# Designing a minibinder against a DUF4426 protein

The target is a DUF4426 domain-containing protein from an Oceanospirillaceae bacterium. Its binding site combines a helical stretch, adjoining loops and several strands.

Target sequence: MTFLRSMLISTLASLAIFCSSTSYAEQMLETTDYQIHYNAFNTMMVIPEVAQALGFTRARNRALLNVSILDADTKQPMMAMVKGQRKNLLGQSYALEFQQVVEQGAIYYIAELRFSEAEMWKFDIQVQPDPHAPAIPLKFTQTFYIEQAN

Starting binder, 93 residues: SPISKEKFEELQEKALDALEPSFLRIVDKIKKNMPNPQIQQIALALARHRFRKMLEIIESGDVEAFRETVEDLRERSPVLREVAEDILEEMDQ

Predicted structure:
């Protein structure tokens, strides 16, 4: 087995421990079957070399939104259909374009978004782990500030 | 000119050897400089995802996709730029 595979296995095992350990109470929707974790943070929270390596735009007016789904009992990550939109106070609505990131011990749905200073966005996201059941609505409001990363 | 299988395999190995330390460096920087646990976990997952995708392309045997990946590394990775340039020059010989 190549050295790269051994390194990846060791790294993934370490990250799996983090993925299973905590959630923010304000950033989690719990249902009978699932825990849906969500967090939006300014891209300036990521250091420049890392942002460049990861291939996203680091800018004061850009954020990353993560949605992840866990089985409520086992806490194992789950795949789901994740789609939605965001709406500002002026009624402008934009689709969220989620990228699925699947790694051993974690499944994330990540969307990049742009915002203006002190702009409040209402998020309306549908999460559907079981394609034969109704989607679970995930709705929240968040205000974004250009100066958050300072 | 068409690249021989043996030469291409040599360039694949050269790319893999250069990429591994770069990935480890990024992981180390994330762990040391991004203390928020949720953001750190997301950054590490993105790093593994991108690295895995690059490995898959480099190992695929697709010469055109390999060239495109190395060109992307030349443009986006200052640490890997010199190695990427060397590989591309050898491919064009």

All structures and binding effects described here are computed by a model, and none is measured at the bench. Each trial mutates the current lead, the best design so far, and is compared with it.

## Arginines on helices 2 and 3

Trial 1. What do R48->N and R76->K do to the starting binder?

Prediction: The pair is expected to hurt and is dropped. N48 adds a hydrogen bond to target E103, but K76 loses the arginine's hydrogen bonds with target Q52 and G55. The binder also shifts position, and neither mutation can be blamed separately.

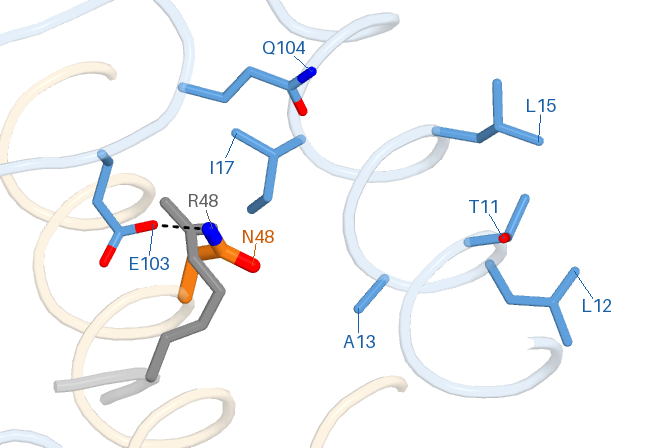
R48->N, with the old side chain gray, the new one orange, and target residues including I17 and E103 blue. In every panel, a dashed line is a polar contact in that particular model; the text follows the consensus of the predictions, so the two can differ.

Trial 2. What about R76->N alone?

Prediction: Predicted affinity holds about steady, and the current lead stays. Asparagine gives up the hydrogen bonds with target Q52 and G55 and only grazes Q52 and A53, suggesting that those bonds contribute little overall.

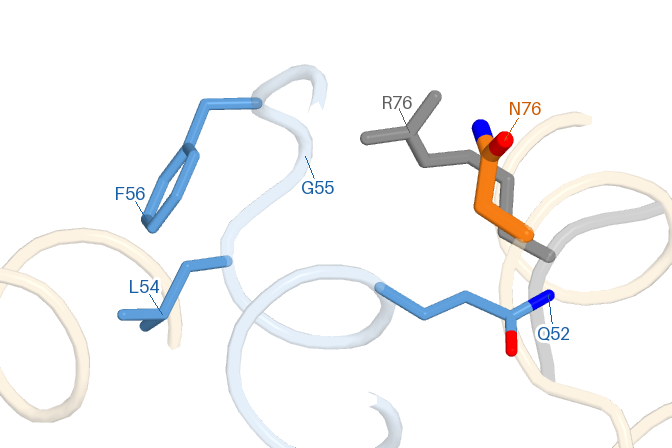
R76->N beside target Q52, L54, G55 and F56.

## Helices 1 and 2, from the helical stretch to the strands

Trial 3. How does K29->Y fare in helix 1?

Prediction: It is strongly disfavored by the calculation and is dropped. Binder K29 lies against target I47 and forms a salt bridge with E49. With tyrosine, the binder cannot be placed reliably, perhaps because a broad, rigid ring fits poorly here.

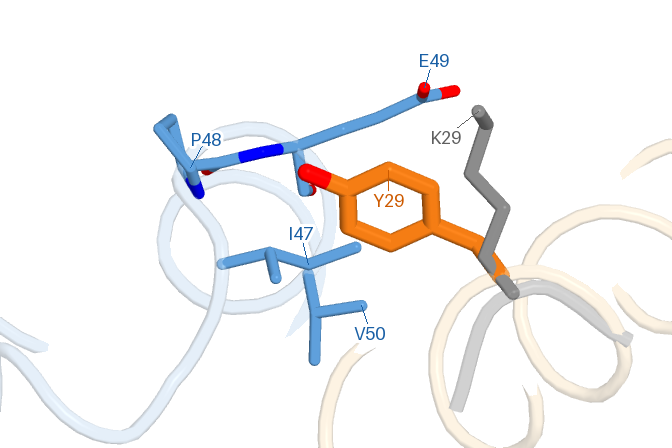
K29->Y laid onto the earlier pose, near target I47, E49 and V50.

Trial 4. What follows from R48->K in helix 2?

Prediction: Little change in affinity is expected, and R48 stays. Lysine preserves the positive charge and the contact with target E103. Added contacts with target L12 and L15, including a hydrogen bond to the L15 backbone, bring no evident benefit.

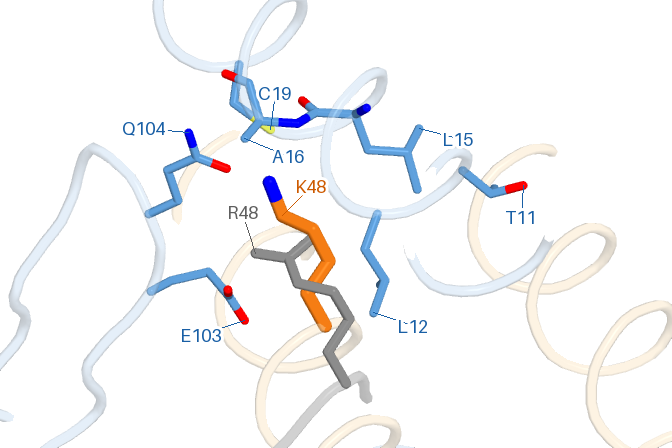
R48->K with target L12, L15 and E103.

Trial 5. What happens with K29->L and I39->N together?

Prediction: Predicted affinity rises, and this variant becomes the current lead. L29 gives up the salt bridge but still rests against target I47 and E49, and adds V50. In helix 2, binder N39 keeps target F41, loses M45 and hydrogen-bonds to the target's own N39.

Leucine plausibly suits its nonpolar neighbors while asparagine finds a polar partner, but their shares cannot be separated. Helix 1 also picks up contacts at the target's N-terminus.

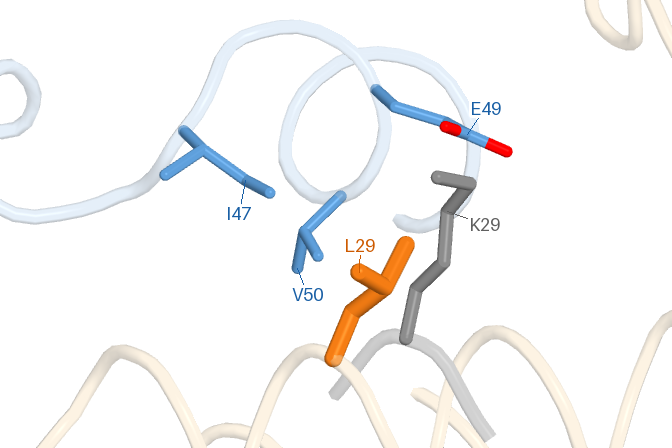
K29->L beside target I47, E49 and V50.

Trial 6. What is the effect of L16->M with H49->L?

Prediction: Predicted affinity falls sharply, and neither is kept. In helix 1, M16 loses leucine's contact with target R5. In helix 2, L49 retains target V101 but loses histidine's backbone and side-chain hydrogen bonds to E103. That polar loss is a plausible cause, though it is not tested alone.

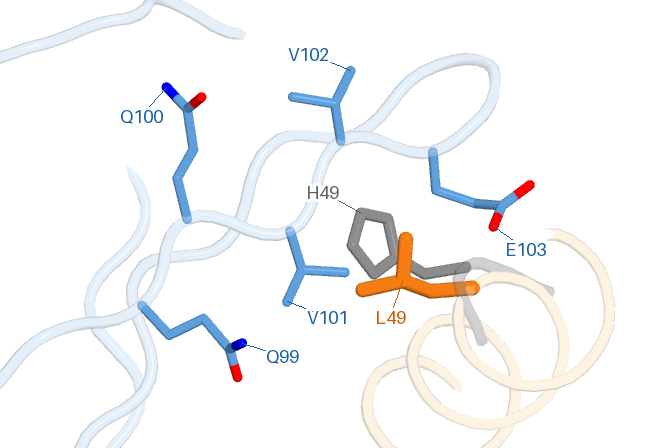
H49->L along target Q99 through E103.

## Positions near the target's N-terminal segment

Trial 7. How do L16->I and L24->I, both in helix 1, compare with the leucines?

Prediction: The calculation has no clear preference, so the leucines stay. L16 touches target R5, and L24 brushes target T11 and L15. Neither isoleucine holds a lasting contact, so these interactions appear dispensable.

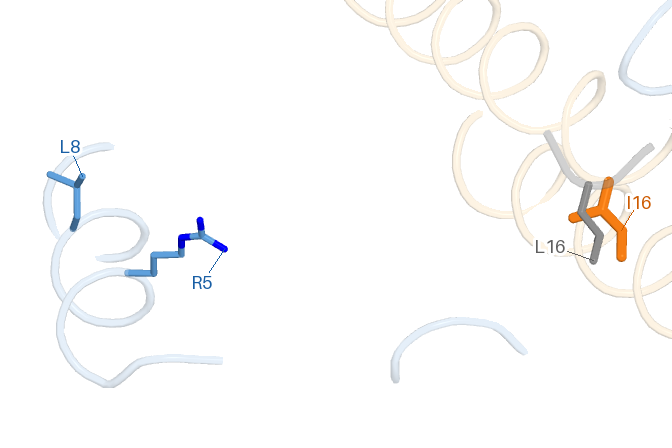
L16->I near target R5 and L8.

Trial 8. What do Q41->E and R50->K do in helix 2?

Prediction: Expected affinity is about the same, and the pair is set aside. E41 loses glutamine's contacts with target I17 and C19 and just skims Y108. K50 loses arginine's hold on target L54 and the A53 backbone. The contacts do not explain why these losses are tolerated.

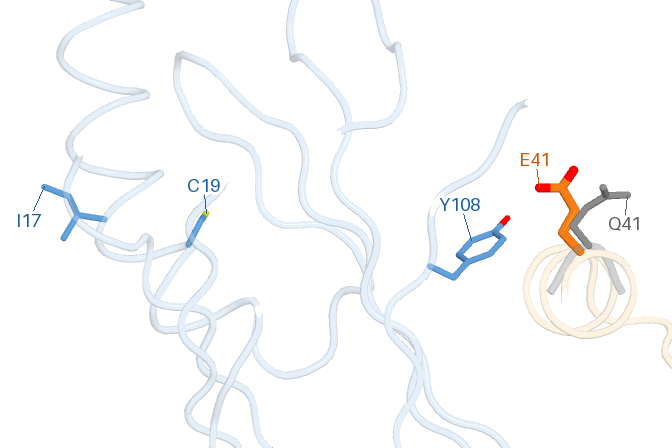
Q41->E with target I17, C19 and Y108.

Trial 9. What comes of F23->Q with L24->H in helix 1?

Prediction: The pair is expected to be roughly neutral and is not kept. Binder F23 lies against target L12 and L15, whereas neither polar replacement engages the target consistently. Contacts with target M1, L4 and R5 also vanish, again suggesting that this segment matters little.

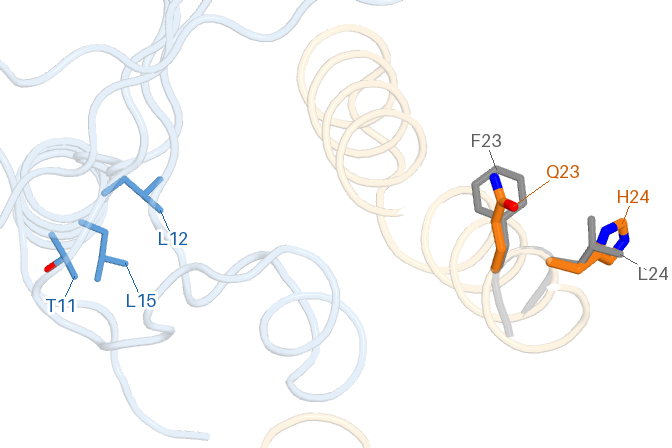
F23->Q and L24->H near target T11, L12 and L15.

## Around target F41 and the strands

Trial 10. How does A43->I with R50->K perform?

Prediction: The pair is expected to enhance affinity, and both enter the current lead. Binder A43 scarcely reaches target L54, while isoleucine nestles against F41, V46 and F56, apparently filling a hydrophobic hollow. K50 stays against target L54, with its hydrogen bond going to the backbone of L54 instead of A53. Nearby, binder I42 gains target I110 and binder L46 gains target F56. The gain belongs to the pair.

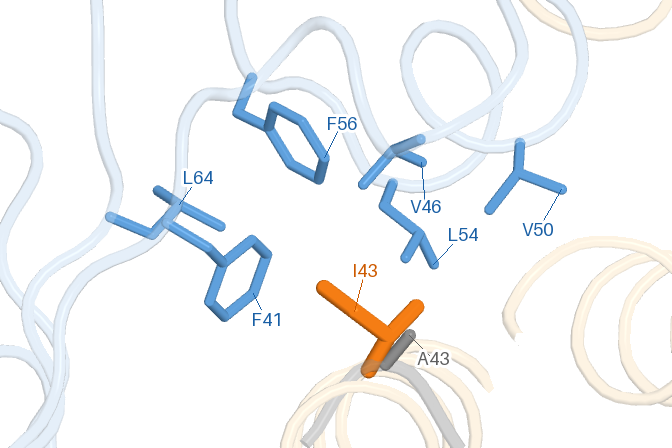
A43->I among target F41, V46, L54 and F56.

Trial 11. What does Q41->E do by itself?

Prediction: Predicted affinity hardly moves, and Q41 stays. Either side chain makes only glancing contact with target Y108, which may be why the added charge matters so little.

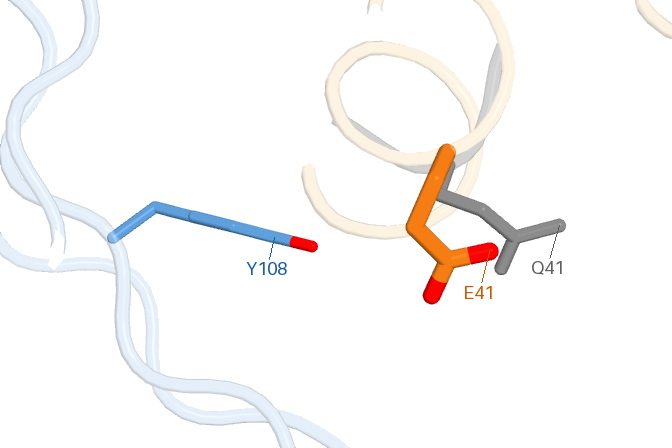
Q41->E beside target Y108.

Trial 12. What results from N33->V with N39->W?

Prediction: The pair is expected to reduce affinity greatly and is dropped. In helix 1, V33 touches target I47 just as asparagine does. W39 spreads across target N39, A40, F41, L64 and N66 but loses the hydrogen bond to N39. More contact may be a poor trade for that polar match, although V33 could also contribute.

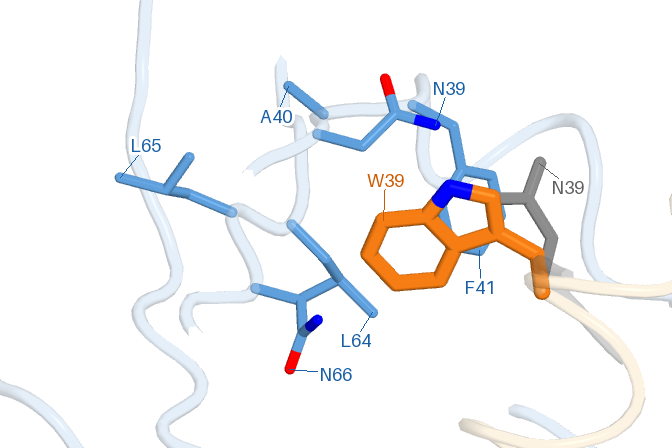
N39->W near target N39, F41, L64 and N66, with the old binder laid onto the new pose.

Trial 13. How does R48->K fare in the current lead?

Prediction: It is expected neither to help nor to hurt much, so R48 remains. Lysine keeps target E103 and hydrogen-bonds to the backbone of target L12, while binder Q38 loses target N39. Either positive side chain seems adequate beside the glutamate.

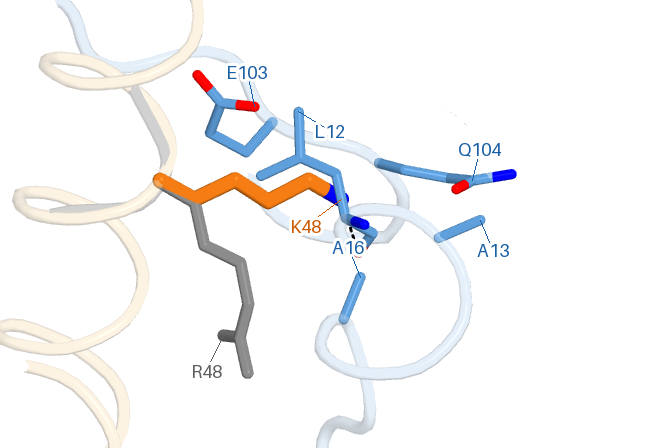
R48->K near target L12 and E103, with the old binder laid onto the new pose.

Trial 14. What happens with I30->V and I43->R?

Prediction: Predicted affinity falls steeply, and both are dropped. In the current lead, I30 on helix 1 touches target V50, and I43 meets target F41, V46 and F56. No dependable arrangement emerges for the variant. Burying a charge among nonpolar residues is a likely problem, though shortening I30 may add to it.

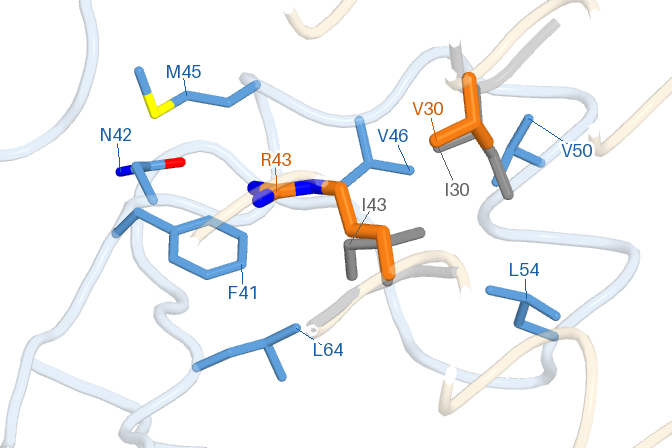
I43->R and I30->V laid onto the earlier pose, among target F41, V46, V50 and L54.

## Helix 3 and the helical stretch

Trial 15. What is the effect of R76->M?

Prediction: It is favored by the calculation and joins the current lead. Arginine lies against target Q52 and G55, whereas methionine settles on A53, whose methyl group plausibly suits a flexible, nonpolar partner. Changes elsewhere may contribute: binder I26 gains target V50, binder L46 trades target L54 for I110, and binder K50 hydrogen-bonds to the target's A53 backbone.

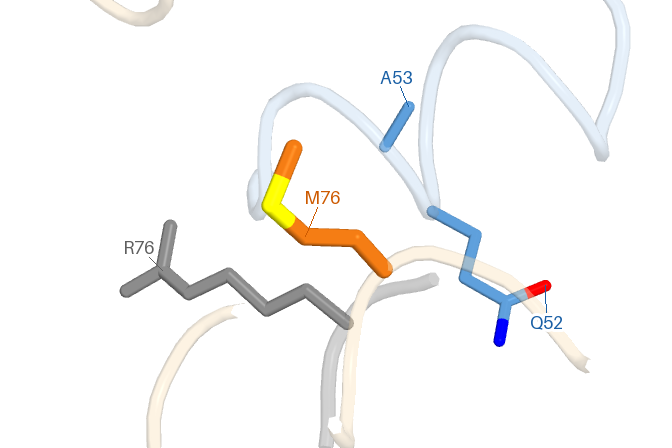
R76->M beside target Q52 and A53, with the old binder laid onto the new pose.

## The whole interface

The best design overall carries K29->L, I39->N, A43->I, R50->K and R76->M. The calculation strongly favors it over the start and models its interface with confidence.

Final sequence: SPISKEKFEELQEKALDALEPSFLRIVDLIKKNMPNPQNQQIILALARHKFRKMLEIIESGDVEAFRETVEDLREMSPVLREVAEDILEEMDQ

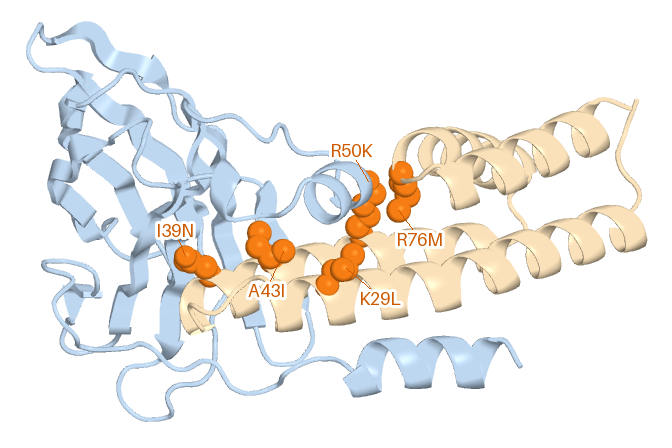
The final complex, with the target pale blue, the binder pale orange and side chains that differ from the start as orange spheres.

## What this target wants from a binder

The predictions favor aliphatic side chains around the target's helical stretch. Binder I26, L29 and I30 surround target V50, binder I43 meets target F41, V46 and F56, and binder M76 covers target A53. Binder I42 and L46 extend this nonpolar surface to target I110.

Along the strands, they also favor specific polar partners: a small amide at binder position 39 for target N39, and H49 flanked by positive residues at 48 and 52 for target E103. Binder K50 supplies a hydrogen bond to the target's backbone. Contacts with the target's N-terminal segment appear to earn little.

The predictions argue against tyrosine at binder position 29. They also caution against tryptophan at 39, arginine at 43, asparagine at 48 and leucine at 49, though each of these is seen only alongside a second mutation.